Student: The target is amicyanin: MSISDFKFNPATLTVPVGTTVTWTNKDGEPHIIAAKDGSFHSPGMDTNATYSFTFTTAGSYDYICSIHPFMTGTVVVTK
The starting antibody Fv is: VH: QVQLQQSGADLVRPGASVKLSCTASGFSILKKEMHWVKQRPEQGLEWIGRILPKPGNIKYAPKFQDKATLTADTSSNTAYLQLSSLTSEDTAVYYCGRSHQIDSWGQGTTLTVSS VL: DIVMTQSQKLMSTSVGDRVSITCKASQIVYEDVAWYQQKPGQSPKPLIYLASNRHTGVPDRFTGSGSGTDFTLTINNVQSDDLADYFCLQSFGGTVTFGAGTKLELK

The two are predicted to dock like this:
Amino acid sequence: MSISDFKFNPATLTVPVGTTVTWTNKDGEPHIIAAKDGSFHSPGMDTNATYSFTFTTAGSYDYICSIHPFMTGTVVVTK
Amino acid sequence: QVQLQQSGADLVRPGASVKLSCTASGFSILKKEMHWVKQRPEQGLEWIGRILPKPGNIKYAPKFQDKATLTADTSSNTAYLQLSSLTSEDTAVYYCGRSHQIDSWGQGTTLTVSS
Amino acid sequence: DIVMTQSQKLMSTSVGDRVSITCKASQIVYEDVAWYQQKPGQSPKPLIYLASNRHTGVPDRFTGSGSGTDFTLTINNVQSDDLADYFCLQSFGGTVTFGAGTKLELK
């Protein structure tokens, strides 16, 4: 996944259980990936920083950039 | 080299409005957070708000919601702070700043509100 | 509003000492904290961003640490040029608040 133009690309990602998702920040401002339910939270991600999370439980995971809360995304994890 | 050049000192009457400018060089403000900060000796640093010219997101501190208006002109690479209904409490040094954690500061603009 | 508390208003030190300036957030702000130095009549100078990263040109004797709610700026081997006000900033959630500052002076 990429973070650019203050958007998560793609906004919705569907992956099977056990998938590791990696975000790369391509913006000139930092971002922080924060799950709405608290299940994952990145450190501050400067330009070109990456953050990875492995999804081990099926479900729908809404998240934001906590710096820019208007930026929203979803990971759908299928069994 | 990144530089923020602010407009010169201003002396204004109570009840007037003023528009302060901050012109950037060495980078484009288009996809950068541009912040405004007020400083008075006894009150410290107070965040006024910030503008993100693209996608056009603006955020104000609650204290300044009805006092300040942030705009940007990307063609001149300039951010603006407009202050309305000026009182003596608005006498301060005003800084512009670049980026999420303000990694570059303008030189400051002294505003004096005097009757 | 997230309040940033610098409990020490004034700290006295000697050249060569190690000084720690603290900042406490009223809620979790993760690593979204920066530190600034300011001398009279000057703009704030950026020192640390994202809790622990030094800005370009900042001497190695300045270090930042902490996450969550408790943050520390440490100045090792204090120099006379380090006598200034020091402020923390939080920027979590797209809002910014500053600590009230800690003045560092010589004994």

Tutor: All structures and binding effects here are model predictions, so experiments might show something different.

Student: Numbering each chain sequentially, what is the expected effect of VH K32R with VL E31D?

Tutor: They are expected to enhance binding. In CDR-H1, Lys32 hydrogen-bonds to the target's Gly28 backbone and rests against Glu29; arginine instead forms a salt bridge with that glutamate, which also gains a hydrogen bond from VH Ser99. In CDR-L1, Glu31 only grazes target Pro43 and Gly44, while the shorter aspartate sits against the proline and hydrogen-bonds to the glycine backbone. Either mutation could be responsible, and both enter the working design.

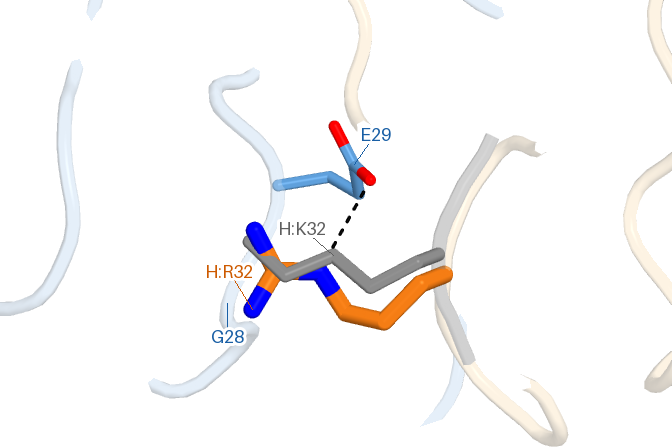
VH K32R beside target Gly28 and Glu29, with the old side chain gray, the new one orange and the target's residues blue. Only one of the repeated predictions is pictured each time, with dashes for its possible hydrogen bonds; the description keeps to bonds found in a majority of the models.

Student: True or false: VH K31D/L52W changes binding very little.

Tutor: False; predicted binding deteriorates sharply. VH Lys31 pairs with target Asp5, and aspartate removes that salt bridge while bringing negative charge to an acidic patch. In CDR-H2, Leu52 lies against target Phe6 and Phe70, whereas the bulkier tryptophan meets His68 and Phe70. VH Lys54 takes over pairing with Asp5, but VH Arg32 loses its own salt bridge. Neither mutation is kept.

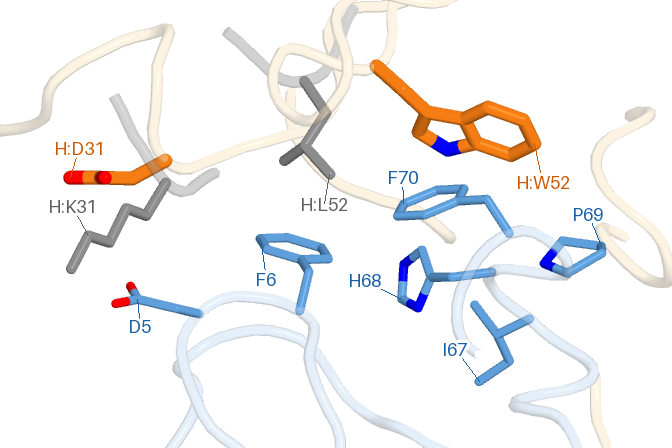
VH K31D/L52W near target Asp5, Phe6, His68 and Phe70.

Student: Does VH K31W/R32I improve affinity?

Tutor: No, predicted affinity drops steeply. The tryptophan still touches target Asp5 and the isoleucine touches Glu29, but both salt bridges are gone. Nonpolar contact seems a poor substitute for positive charge beside these carboxylates, so the working design stands.

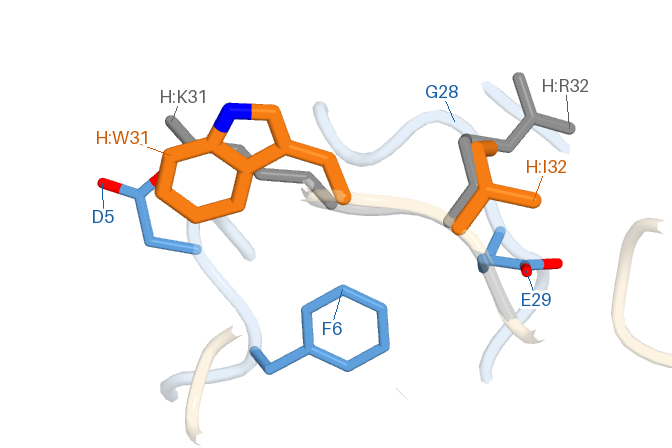
VH K31W/R32I with target Asp5, Phe6, Gly28 and Glu29.

Student: What should I expect from VH R32D with VL Y49F/L50Y?

Tutor: Much weaker predicted binding, and the variant is dropped. The complex cannot be placed reliably, so I can reason only from the old contacts. Aspartate would put a like charge beside target Glu29, phenylalanine lacks the hydroxyl that links VL framework Tyr49 to target Asp46, and tyrosine might crowd the spot where VL Leu50 meets target Gly44.

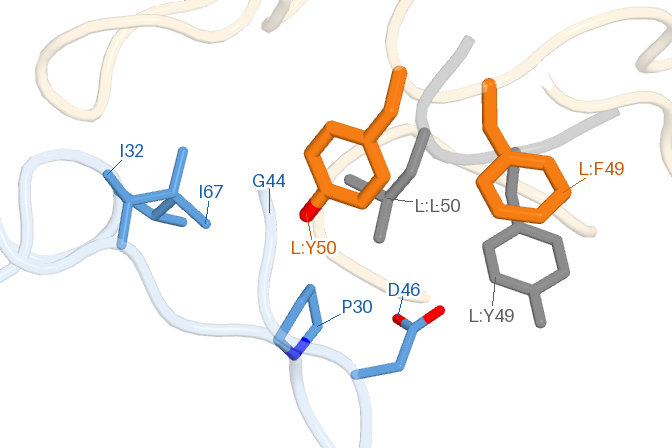
VL Y49F/L50Y near target Pro30, Gly44 and Asp46.

Student: True or false: VH H100S with VL Y30W/F92Y makes little difference.

Tutor: False; predicted binding improves greatly. In CDR-H3, His100 contacts target Pro30 and Ile67 and makes a backbone hydrogen bond to Glu29, while serine hardly reaches the target. The visible gains are in VL: Trp30 keeps the old tyrosine's contact with target His41 and adds a hydrogen bond, and Tyr92 in CDR-L3 stays against target Ser66 while also bonding to His41. Aromatics with polar groups plausibly suit that histidine, though the credit cannot be divided. All three carry forward.

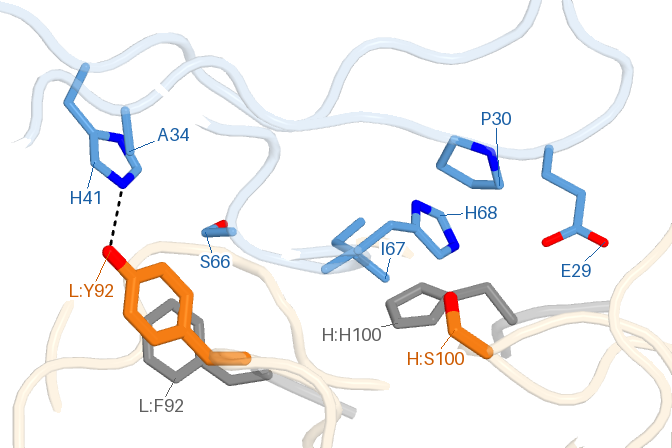
VH H100S and VL F92Y among target Glu29, Pro30, His41, Ser66 and Ile67.

Student: Is affinity higher with VH E33D/S100H?

Tutor: No, modelled affinity falls, and neither stays. In CDR-H1, aspartate keeps Glu33's hydrogen bonds to target Glu29 and His68, and its awkward closeness to Glu29's charge, but no longer reaches Phe6. VH His100 regains its old contacts, while VL Asp32 loses touch with target Ile67. Restoring the histidine's contacts is evidently no guarantee of a better design.

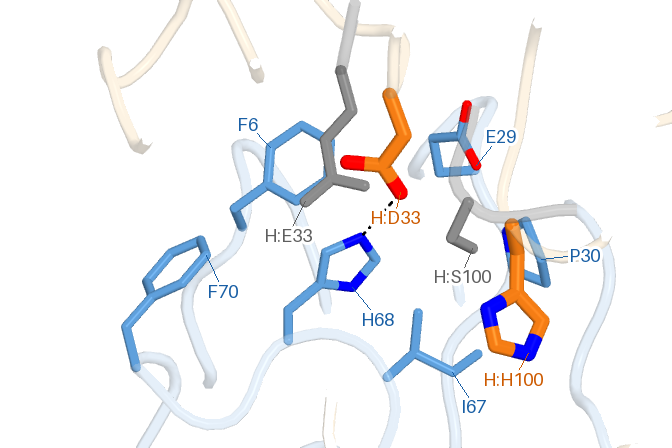
VH E33D/S100H with target Phe6, Glu29, Pro30, Ile67 and His68.

Student: What is the expected effect of VH S99R with VL D32Y/G93R?

Tutor: They are expected to diminish binding and are left behind. VH Arg99 trades serine's hydrogen bond to target Glu29 for one to the Gly28 backbone and a salt bridge with Asp46. VL Tyr32 extends aspartate's contacts with target Ile32 and Ile67 to Pro30 and Gly44, and VL Arg93 preserves the backbone bond to Ser66. However, VH Arg32 loses Glu29, so the added bulk may displace a useful partner.

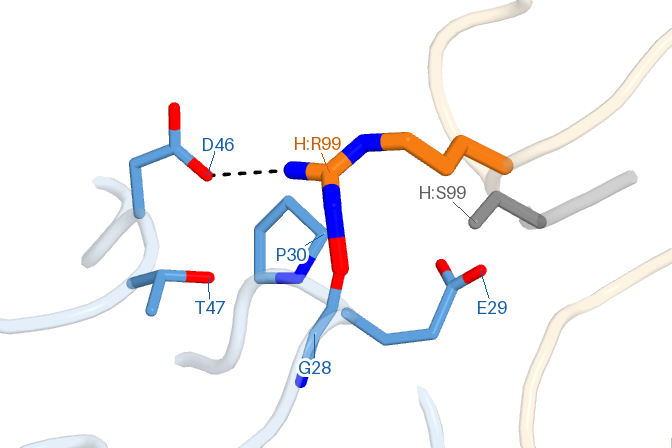
VH S99R near target Gly28, Glu29, Pro30 and Asp46.

Student: True or false: VH L52N/P55Q leaves binding much as it is.

Tutor: False; computed binding improves. VH Asn52 retains leucine's contacts with target Phe6 and Phe70. VH Pro55 has no lasting contact in the working design, whereas glutamine's longer polar side chain reaches target Lys7 and Phe70 and hydrogen-bonds to the Asp5 backbone, which may help. Meanwhile VH Lys54 settles against Asp5, and VH Arg32 exchanges its salt bridge for a hydrogen bond to the target's Gly28 backbone. Both mutations are adopted.

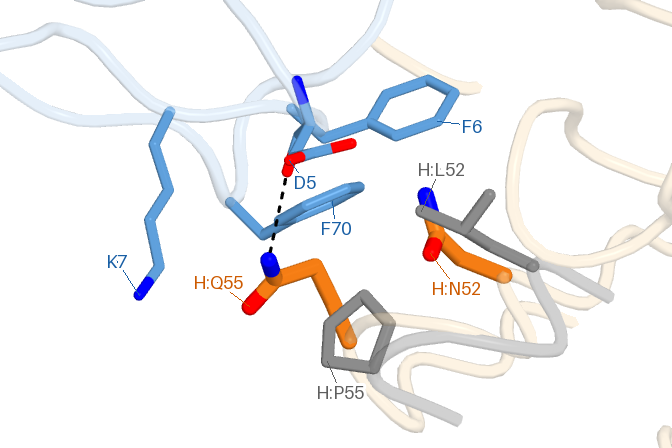
VH L52N/P55Q beside target Asp5, Phe6, Lys7 and Phe70.

Student: Does VH K31Y/R50L/K54F raise affinity?

Tutor: No, predicted affinity drops heavily, with no trustworthy binding arrangement to inspect. Three positive charges go at once: both lysines beside target Asp5, and Arg50 in CDR-H2, which hydrogen-bonds to target His68 and the Ile67 backbone. Losing these polar anchors is a likely cause, and the working design keeps them.

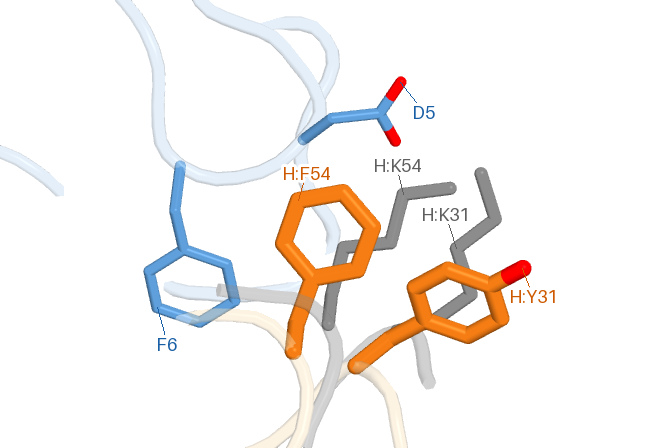
VH K31Y/K54F next to target Asp5 and Phe6.

Student: How is VH N57R with VL S91I expected to affect binding?

Tutor: It is expected to weaken it, so both are discarded. In CDR-H2, arginine touches target Phe70 just as Asn57 does. In CDR-L3, isoleucine rests on target Ile67, which Ser91 only brushes. The side-chain hydrogen bond to target Glu29 passes from VH Ser99 to Ser100. These contacts do not clearly explain the decline.

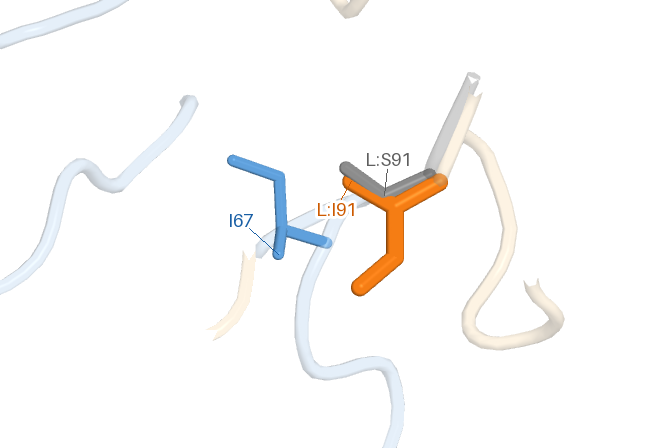
VL S91I beside target Ile67.

Student: True or false: VL G93H/G94N has little effect.

Tutor: False; modelled binding deteriorates. Both CDR-L3 glycines make backbone hydrogen bonds with target Ser66. His93 keeps its bond, but Asn94 loses it and leans on target Pro69 instead. Glycine's flexibility may let position 94 approach closely, and both glycines remain.

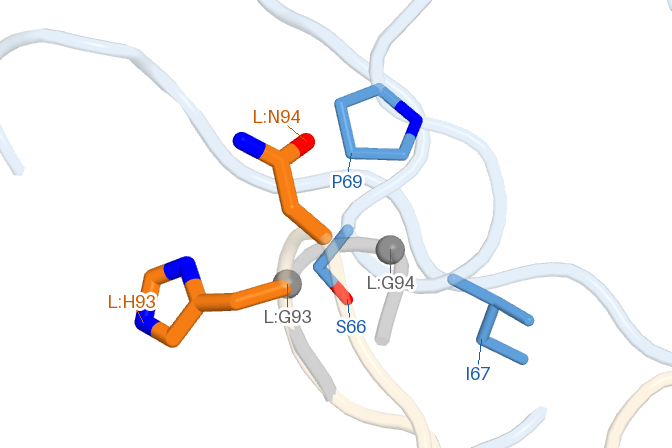
VL G93H/G94N with target Ser66, Ile67 and Pro69.

Student: Does VH S100T with VL D32S improve affinity?

Tutor: No, predicted affinity is about steady. Unlike the loosely engaged serine, VH Thr100 hydrogen-bonds to target Glu29 and His68 and touches Ile67. VL Ser32, though, largely gives up aspartate's contacts with target Ile32 and Ile67. Gain and loss may cancel, and the working design is unchanged.

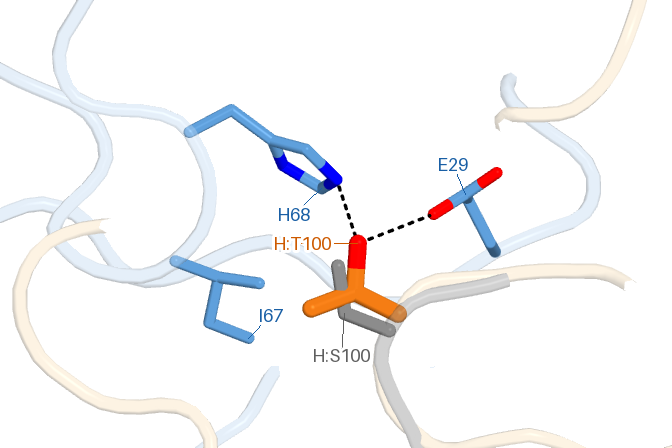
VH S100T near target Glu29, Ile67 and His68.

Student: What is the expected effect of VH R32K/S100H with VL W30Y?

Tutor: They are expected to diminish binding greatly, so these reversions are not kept. VH Lys32 still bonds to the target's Gly28 backbone, but VL Tyr30 lacks tryptophan's hydrogen bond to target His41. VH His100 again meets target Pro30 and Ile67, while neighbouring Ser99 loses Glu29 altogether. That suggests a large residue at 100 can disturb its neighbour, though any of the three could contribute.

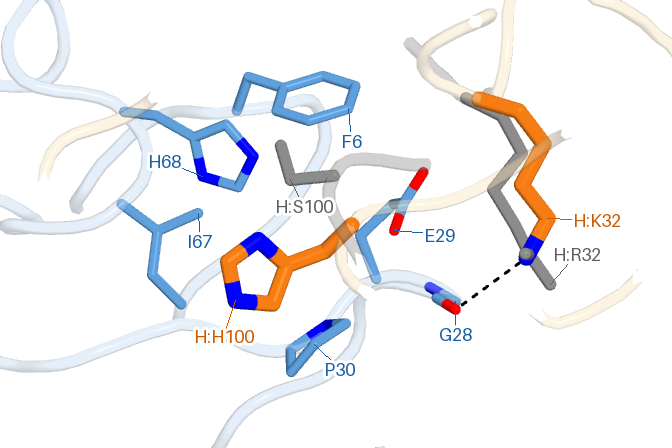
VH R32K/S100H with target Gly28, Glu29, Pro30 and Ile67.

Student: True or false: VH R50I with VL S91R/G94S barely changes binding.

Tutor: False; predicted binding deteriorates badly, and the variant is set aside. VH Ile50 cannot make arginine's hydrogen bonds to target Ile67 and His68, and VL Ser94 loses glycine's bond to Ser66. VL Arg91 does engage the Ile67 backbone, where serine made only glancing contact, but that apparently cannot compensate. Several CDR-H2 contacts slip too.

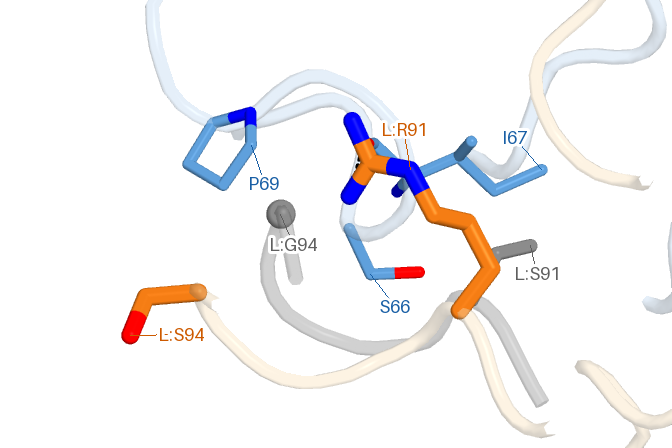
VL S91R/G94S beside target Ser66, Ile67 and Pro69.

Student: Is affinity better with VH Q55A/N57D and VL D32T?

Tutor: No, computed affinity is roughly level, so nothing is adopted. VH Ala55 and Asp57 both keep contact with target Phe70, though alanine gives up glutamine's links to Asp5 and Lys7. VL Thr32 holds target Ile67 but not Ile32, and VL Gly94 loses its Ser66 bond. New contacts with target Glu29 and Asp46 may compensate; in any case, the glutamine looks dispensable in this combination.

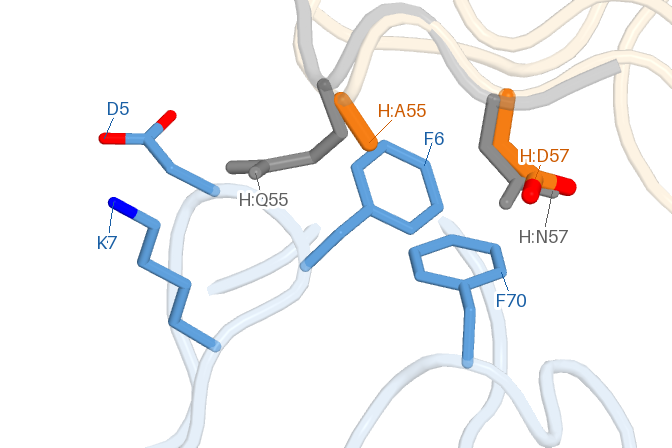
VH Q55A/N57D near target Asp5, Lys7 and Phe70.

Student: What is the expected effect of VH R32M/S100Y?

Tutor: They are expected to weaken binding severely, and neither is kept. VH Met32 still touches target Glu29 but lacks arginine's charge and its bond to the Gly28 backbone. VH Tyr100 reaches target Pro30 and Ile67 as histidine does, and VH Ser99 again loses its hydrogen bond to Glu29. Lost charge and crowding are both plausible causes.

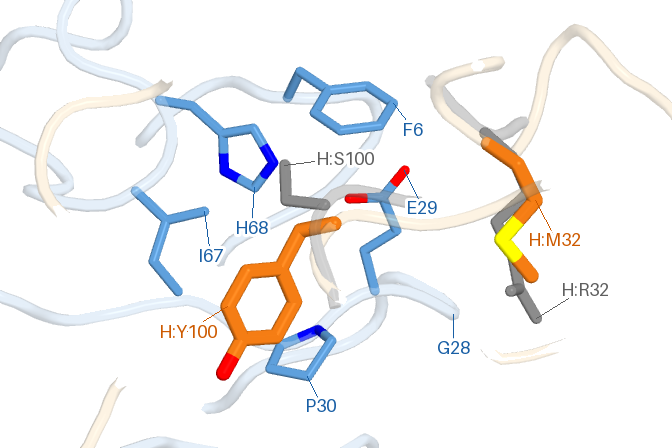
VH R32M/S100Y with target Gly28, Glu29, Pro30 and Ile67.

Student: Which design comes out best overall?

Tutor: The working design, with VH K32R/L52N/P55Q/H100S and VL Y30W/E31D/F92Y. It is predicted to bind far better than the start, with a confidently modelled interface.
Its sequence is: VH: QVQLQQSGADLVRPGASVKLSCTASGFSILKREMHWVKQRPEQGLEWIGRINPKQGNIKYAPKFQDKATLTADTSSNTAYLQLSSLTSEDTAVYYCGRSSQIDSWGQGTTLTVSS VL: DIVMTQSQKLMSTSVGDRVSITCKASQIVWDDVAWYQQKPGQSPKPLIYLASNRHTGVPDRFTGSGSGTDFTLTINNVQSDDLADYFCLQSYGGTVTFGAGTKLELK

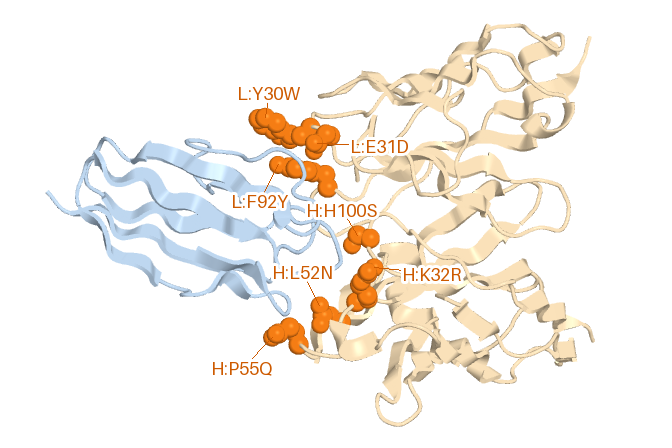
The whole final complex, with the target pale blue, the binder pale orange and the side chains that differ from the start as orange spheres.

Student: What does this target want from a binder?

Tutor: Every variant combines mutations, so single positions are inferences. The predictions favor positive residues facing the target's acidic loops: VH Lys31 and Lys54 at Asp5, and VH Arg32 at Gly28 and Glu29. They favor VH Arg50 bonding to target Ile67 and His68, and small hydroxyl-bearing residues at VH 99 and 100. Near target Phe6 and Phe70, VH Asn52 and Gln55 serve well, with some latitude at 55 and 57.

In VL, they favor hydrogen-bonding aromatics, Trp30 and Tyr92, at target His41, along with Asp31 at the Gly44 backbone, Tyr49 at Asp46, and glycines at 93 and 94 against Ser66. They argue against acidic or nonpolar residues at VH 31 and 32, aliphatic replacements for VH Arg50, and bulk at VH 99 or 100, even when that bulk adds contacts.